# Shaping a nanobody against an SseB N-terminal domain-containing protein

The target is the SseB protein N-terminal domain-containing protein from an Alphaproteobacteria bacterium.

Target sequence: MPDASQHRRVQAKLKELIERASTAAEINFETGNRVAPQGFAIREDGSRFVFEPIPAASNAGTASMIRAAFAQEKVVCYVLIVAASSKGKQFVLFTAEDEFGLMVGQREIIMQPTRHLGPLEIINSDFAEGLFVGLLPYQESSPAKRASPLPSSPPADKAATR

Starting nanobody, numbered sequentially rather than by an antibody scheme: QVQLVETGGGLVQAGGSLRLSCVASGGNQRILEEGWFRQAPGKERDFVAGINVDDGSTYYQDSVKGRFTISRDNAKNTVYLQMNSLKPEDTAVYYCKAIAVNRYVPGIRILVWGRGTLVTVSS

Predicted complex (target, then binder):
């Protein structure tokens, strides 16, 4: 379990990663380019890459494929950008994770009066059931990952269908 | 991690020709698609030409059709852009892009960019 100083560093790192992904998503949104599904990953040797999930027959299958690829690529940190809908609203979700923690952000997709993304909001991951999480090879040993099993019940297929 | 290195840029007079090369090396990745993009000063990066590695299909921006030809040498893991009848409007940094998968576990598409090579077409 990380001490309070390490916890603050993990949260700041993951928040920065979400902010960078949010900026990239906004640029793609404003220019008509594809926003989601897409992500950024960091390998254990510090190298970085942009990736896109390959959809499987189910959300669980898609997550399993990503996890297996991340193991082969030796990914240690990532942010994943997905589209989701809830209660008639559309969202861009950002899930960032490393071996110490998990953070989830969202931006509402607003079409009226003008098409734009709403502000970035960090949300409580305890209520984000159905998100693509636990994609790293070491997630079961992280206290933050144990604390973030998905207690809420959003439609998982809505959060991961893309 | 596959890496892409572009060569062949330079200064050329309008009406001239250049051939760009992009060598892919390294990694446990298999390339599925490759292409060329360009970025003129003060402008967004634009698609130029692309090739699907599996079936050899090629695609071109309208403004370069008939003047540019993309091709790939699979044995050398190299993609080429033959640029003929060059115009000052073609002046840009040209970037190679690849879409790859891990060759053992192809569960994600990995997007890879080269560093670019400058092409200057003088009038």
């Amino acid at each position: 379990m990380p001490d309070a100083s390490q916890h603050r560093r993990v949260q700041a790192k993951l928040k920065e990663l979400i902010e960078r992904a949010s900026t990239a998503a906004e640029i793609n949104f404003e220019t008509g380019n594809r926003v989601a599904p897409q992500g950024f990953a960091i390998r254990e040797d510090g190298s970085r890459f942009v990736f896109e999930p390959i959809p499987a027959a189910s959300n669980a299958g898609t997550a399993s494929m990503i996890r297996a690829a991340f193991a082969q690529e030796k990914v240690v940190c990532y942010v994943l950008i997905v589209a989701a809908s809830s209660k008639g609203k559309q969202f861009v979700l950002f899930t960032a994770e490393d071996e110490f923690g998990l953070m989830v952000g969202q931006r509402e997709i607003i079409m009226q009066p003008t098409r734009h993304l709403g502000p970035l909001e960090i949300i409580n991951s305890d209520f984000a059931e159905g998100l693509f999480v636990g994609l790293l090879p070491y997630q079961e040993s992280s206290p933050a990952k144990r604390a973030s099993p998905l207690p809420s019940s959003p439609p998982a297929d809505k959060a991961a269908t893309r | 991690q596959v890496q892409l290195v572009e060569t062949g840029g330079g200064l050329v007079q309008a009406g001239g020709s250049l051939r760009l090369s992009c060598v892919a090396s390294g990694g446990n990745q298999r390339i599925l698609e490759e292409g060329w993009f360009r970025q003129a000063p003060g402008k967004e990066r634009d698609f130029v030409a692309g090739i699907n590695v599996d079936d050899g299909s090629t695609y071109y921006q309208d403004s370069v059709k008939g003047r540019f030809t993309i091709s790939r040498d699979n044995a050398k893991n190299t993609v080429y852009l033959q640029m003929n009848s060059l115009k000052p409007e073609d002046t840009a940094v040209y970037y190679c892009k690849a879409i790859a998968v891990n060759r053992y576990v192809p569960g994600i598409r990995i997007l890879v960019w080269g560093r670019g090579t400058l092409v200057t077409v003088s009038s």

All structures and binding outcomes described here are computed predictions, not measurements.

## CDR3 along the target strand

The first design makes the changes G107D/L111F in the binder's third complementarity-determining region, CDR3. G107 grazes target I54, M65, I66 and A69. L111 forms a backbone hydrogen bond with target V50 and rests against the strand from V50 to E52. Provided these changes are present, the binder's hold is predicted to loosen greatly, so the starting sequence remains the reference, the best design so far. No reliable pose emerges. Aspartate may be hard to accommodate beside mostly nonpolar residues, but neither change is tested alone.

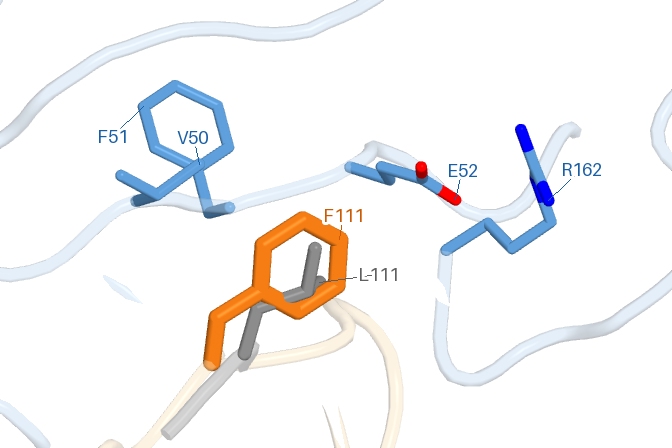
L111F beside target V50, F51, E52 and R162, with the old side chain gray, the new one orange and target residues blue. Only one of the repeated predictions is pictured each time, with dashes for its possible hydrogen bonds; the description keeps to bonds found in a majority of the models.

V101F/L111Y places aromatic rings at binder V101, which lightly touches target I54, and at L111 on the target strand. With both in place, predicted binding falls. Y111 keeps the backbone bond, hydrogen-bonds to target E52 and reaches R162, but leaves F51. F101 still only brushes I54. The pose shifts, adding contacts with target M65, K158 and T161 while breaking the hydrogen bond from binder N102 to target E73. The new contacts apparently do not repay the rearrangement.

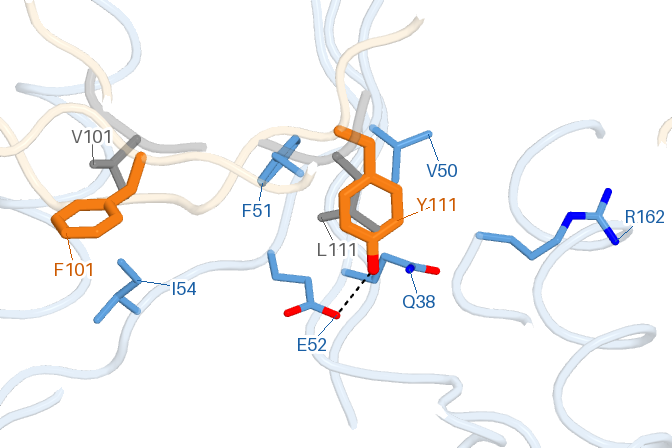
V101F/L111Y with target Q38, V50, F51, E52, I54 and R162.

Y104N/L111V shrinks binder Y104, which skims target Q72, and L111, which covers target V50 to E52. The predicted effect on binding is roughly neutral, and the reference stays. N104 has no lasting contact, while V111 keeps its backbone bond but packs only against V50. This suggests that some side-chain packing at position 111 is dispensable.

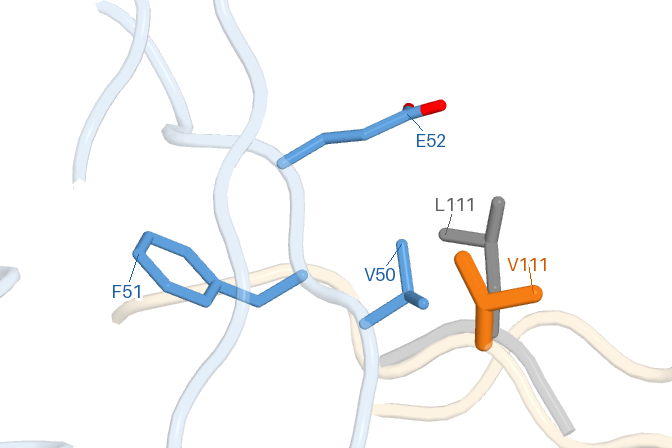
L111V against target V50, F51 and E52.

## Between the strand and the helix

N102R/I110S alters two binder residues that meet E73 on the target helix. N102 hydrogen-bonds to it, and I110 lies against both E73 and target F49. After these changes, the expected affinity is much lower. The complex cannot be modelled with confidence. Serine plausibly leaves F49 without a hydrophobic partner, although the long arginine could also be responsible.

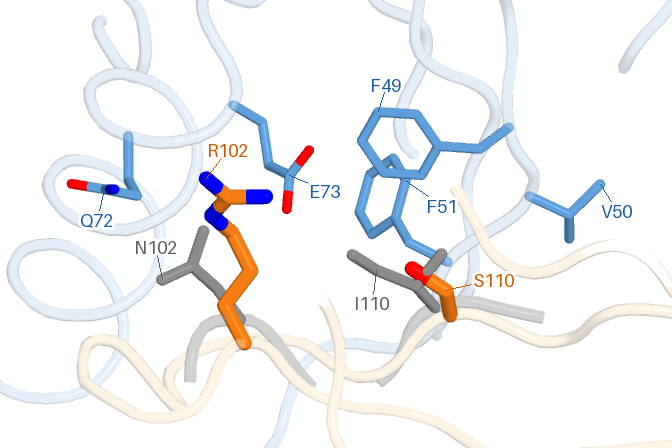
N102R/I110S with target F49, V50, F51, Q72 and E73.

Next comes V105P/I108V. Binder V105 sits on target helix residues A68, A69 and Q72, while I108 reaches a hydrophobic patch formed by target F49, F51, I66, A69 and F70. Provided this pair is present, the modelled hold loosens. P105 makes no steady contact and V108 loses F49 and F70, though binder N102 now packs against Q72. Valine, one carbon smaller than isoleucine, seems too short to span the patch, and the lost helix contact may add to the cost.

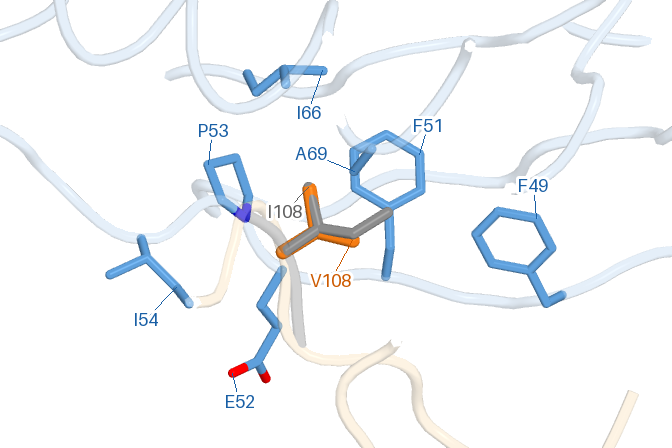
I108V among target F49, F51, I54, I66 and A69.

R109L/I110L changes the next two binder positions. R109 meets target E52 through both a backbone hydrogen bond and a salt bridge, and leans on I54. I110 contacts target F49 and E73. With the two leucines in place, predicted binding falls sharply. There is no dependable pose to explain why. Losing the positive charge at 109 may matter, as may moving the side-chain branch at 110.

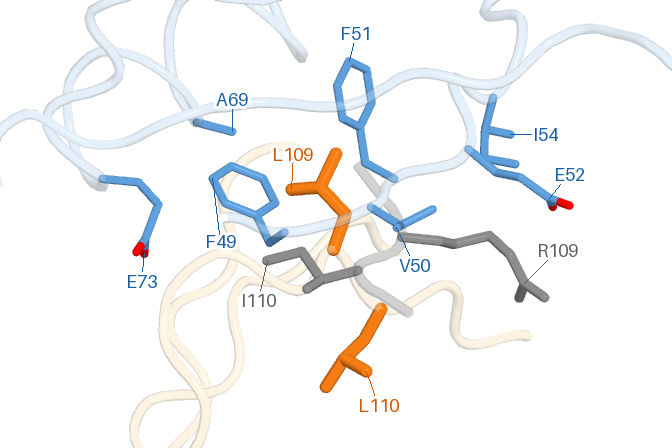
R109L/I110L near target F49, E52, I54 and E73.

## CDR3 across the helix face

V105L/G107P enlarges binder V105, on target A68, A69 and Q72, and replaces G107, which lies loosely between target I54 and the helix. The computed effect on binding is strongly detrimental. No convincing pose is found. Proline restricts the backbone and lacks an amide hydrogen, so it may distort the loop, while leucine could crowd the helix.

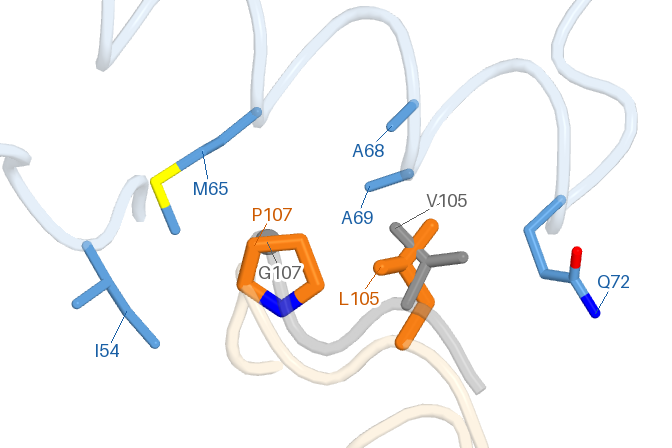
V105L/G107P with target I54, M65, A68, A69 and Q72.

Y104M/G107F replaces two binder residues with only glancing contacts, Y104 at target Q72 and G107 at target I54 and the helix. After these changes, the predicted affinity is about the same, and neither is kept. M104 has no steady partner. F107 forms a backbone hydrogen bond with I54 and lies against target M65 and A68. Position 107 can evidently accommodate a large side chain, perhaps because this one finds a nonpolar surface.

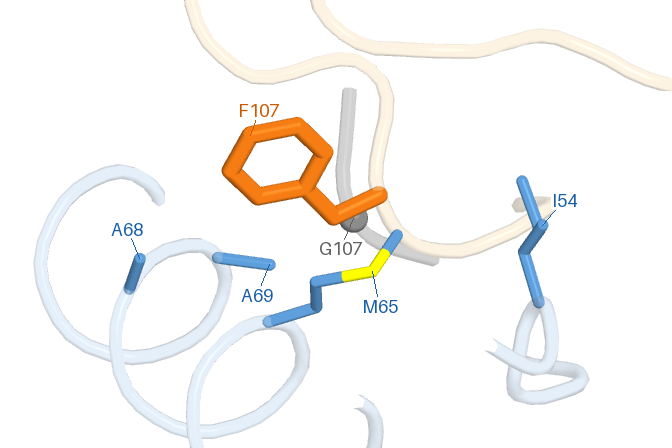
G107F beside target I54, M65, A68 and A69.

Y104K/R109K introduces lysines at binder Y104, at the edge of target Q72, and R109, the partner of target E52 and I54. Provided both are present, the hold is expected to tighten, and this design becomes the reference. K104 packs against Q72. K109 retains the backbone bond to E52 and the contact with I54, but loses the salt bridge, which therefore appears unnecessary. A flexible lysine may fit Q72 better than a ring does, though the gain belongs to the pair.

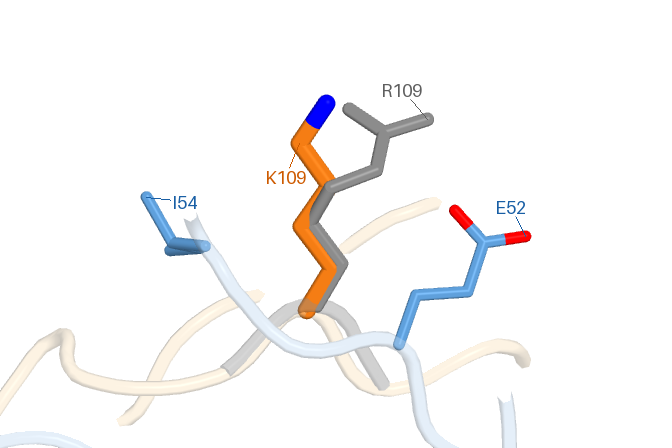
R109K with target E52 and I54.

On this background, N102D/G107K adds charges at binder N102, hydrogen-bonded to target E73, and G107, which grazes target I54 and the helix. With these in place, modelled binding falls steeply. Both new residues hydrogen-bond to target Q72, and K107 stretches across M65, A68 and A69. Meanwhile binder V105 loses A68 and Q72, and binder I108 loses target F70. Lysine may displace useful packing, and aspartate may be repelled by E73.

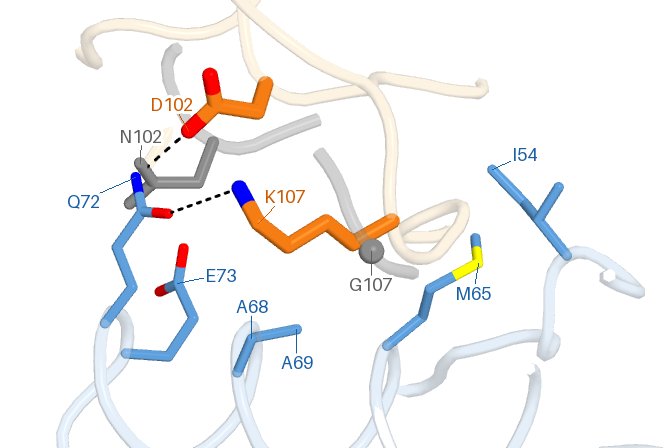
N102D/G107K with target I54, M65, A68, A69, Q72 and E73.

V105M/G107V adds nonpolar bulk where binder V105 meets target A68, A69 and Q72, and where G107 skirts the same helix. The predicted effect is severely detrimental. M105 retains only A68, V107 contacts target M65 and A69, and binder I108 loses target F49 and F70. The two larger side chains probably prop the loop away from the hydrophobic patch.

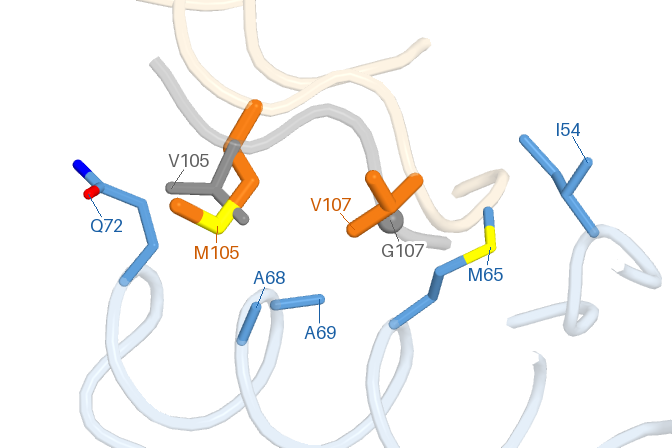
V105M/G107V beside target I54, M65, A68, A69 and Q72.

## CDR1 and the backbone pairing

Q29Y/L111F combines a change in the binder's CDR1 with one in CDR3. Q29 only brushes target R43 and E73, whereas L111 lies along target V50 to E52. After these changes, the predicted affinity is higher, and both join the reference. Y29 packs against E73 and hydrogen-bonds to it, a dual role suited to a ring bearing a hydroxyl. F111 keeps the backbone bond and contacts V50 and E52. Binder N102 loses its bond to E73, but target I54 gains packing from binder V101 and a backbone bond from G107. Since F111 is accommodated here, G107D becomes the likelier cause of the first design's loss, although the backgrounds differ.

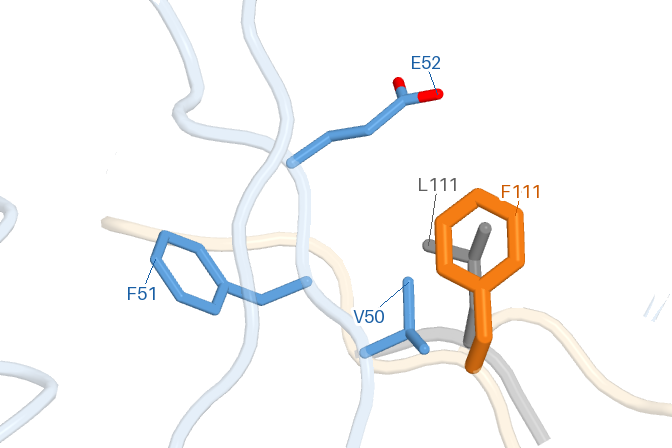
L111F against target V50, F51 and E52.

G107V/I110T changes binder G107, now bonded to the backbone of target I54, and I110, still against target F49 and E73. Provided these are present, the predicted hold loosens drastically. The binder has no well-defined placement. Valine's branch close to the backbone may strain the loop, and threonine offers F49 less nonpolar surface. Either could account for the result.

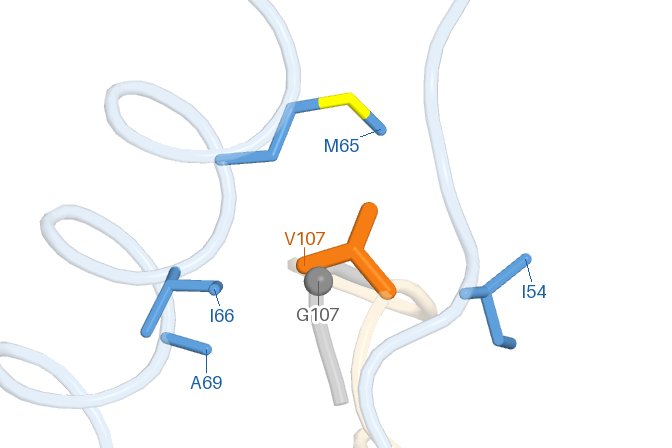
G107V near target I54, M65, I66 and A69.

Y29P/N102G removes the binder's tyrosine on target E73 and the side chain of N102, now only loosely touching target Q72 and E73. With this pair in place, computed binding falls a long way. P29 has no stable contact, and G102 merely skims Q72. Binder V101 leaves target I54, although the backbone of V105 gains a bond to Q72. Losing the tyrosine's grip is a likely cause, and glycine may also make CDR3 too flexible.

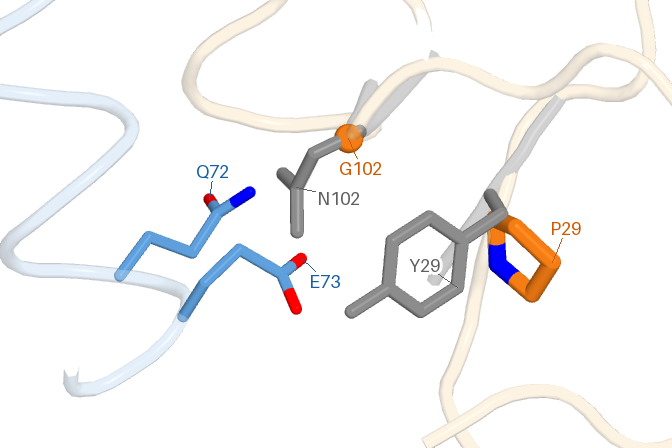
Y29P/N102G with target Q72 and E73.

## The CDR3 flank and the hydrophobic contacts

K97A/V101K removes a charge at binder K97, which scarcely reaches target T161, and adds one at V101, which rests on target I54. The expected effect on binding is detrimental. A97 has no steady contact and K101 only grazes I54, while binder F111 gains target F51. Lysine may suit the nonpolar I54 poorly, but K97 could also help support the loop.

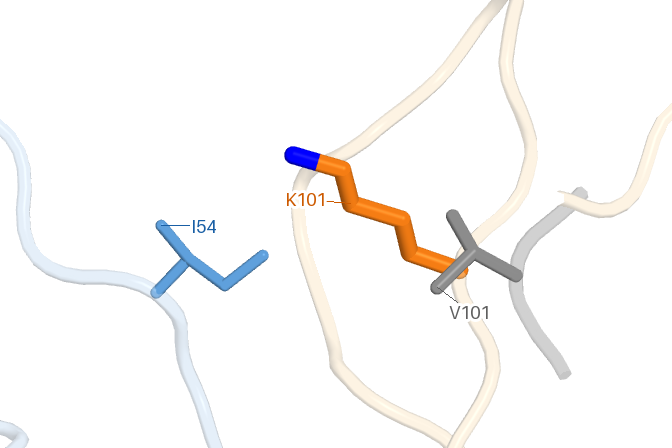
V101K beside target I54.

K97G/I108V trims the same binder lysine near target T161, together with I108 in the target's hydrophobic patch. After these changes, the modelled affinity is lower. G97 makes no lasting contact, and V108 again loses target F49 and F70. The pose shifts, with binder V101 leaving target I54 and F111 gaining target F51. Two designs containing I108V now lose the same packing, which points to isoleucine's reach without isolating it.

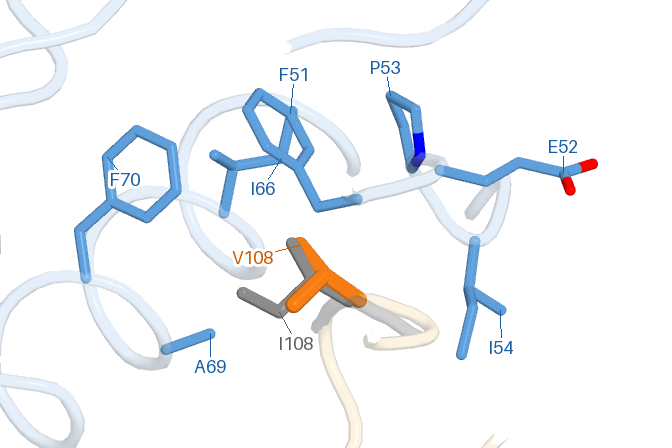
I108V among target F51, I54, I66, A69 and F70.

A100V/V105A enlarges binder A100, which has no steady target contact, and shrinks V105 on target A68, A69 and Q72. Provided both are present, the hold is predicted to tighten, making this the new reference. V100 remains without a target partner, and A105 keeps the same helix contacts. Binder Q1 and N102 regain hydrogen bonds to target R43 and E73, respectively, and K104 settles back on Q72. Alanine may let the loop sit closer to the helix. The contacts do not explain any contribution from V100.

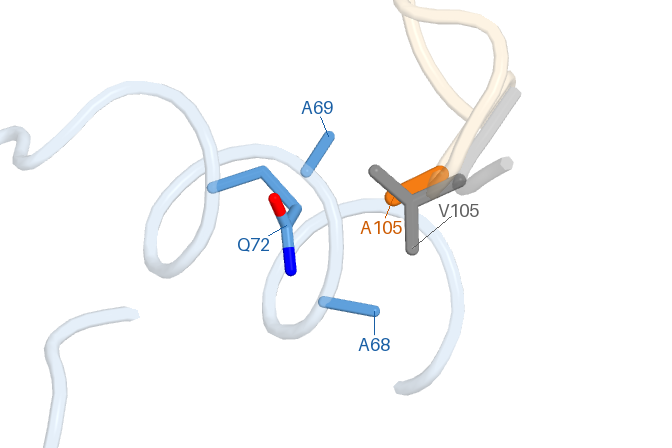
V105A against target A68, A69 and Q72.

## The interface as a whole

The best design carries Q29Y/A100V/Y104K/V105A/R109K/L111F. It is predicted to bind far better than the starting nanobody, and its interface is modelled with confidence.

Final sequence: QVQLVETGGGLVQAGGSLRLSCVASGGNYRILEEGWFRQAPGKERDFVAGINVDDGSTYYQDSVKGRFTISRDNAKNTVYLQMNSLKPEDTAVYYCKAIVVNRKAPGIKIFVWGRGTLVTVSS

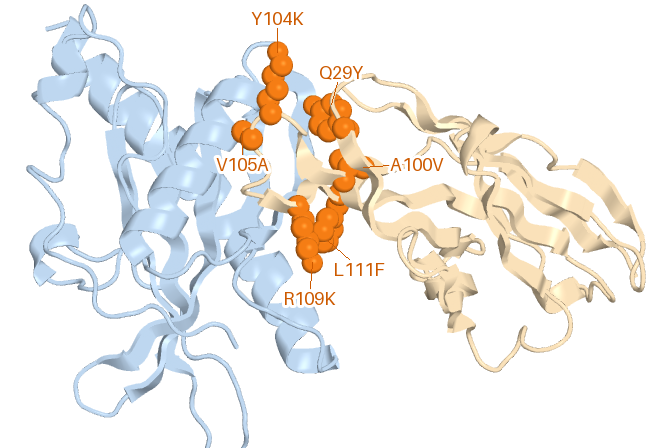
The final complex, with the target pale blue, the binder pale orange and side chains that differ from the start as orange spheres.

The predictions favor a CDR3 whose backbone pairs with the target's, joining binder positions 107, 109 and 111 to target I54, E52 and V50. Between these bonds, binder I108 spans target F49, F51, I66, A69 and F70, while I110 covers F49 and E73. Lysine or arginine serves at 109, and position 111 accepts nonpolar side chains of several sizes.

Along the target helix, the favored binder has a small alanine at 105, a lysine at 104 against target Q72, and Y29 and N102 hydrogen-bonded to target E73. In the framework, binder Q1 adds hydrogen bonds to target R43, D45 and S47. Because the changes come in pairs, these preferences, like valine at 100, are supported only in combination.

The predictions argue against shortening binder I108, replacing I110, removing Y29 or placing proline at 105 or 107. Glycine is the safest choice at 107, where phenylalanine is tolerated but designs with charged residues or valine fare much worse. New contacts on the helix are a poor trade when they draw I108 away from the target's phenylalanines.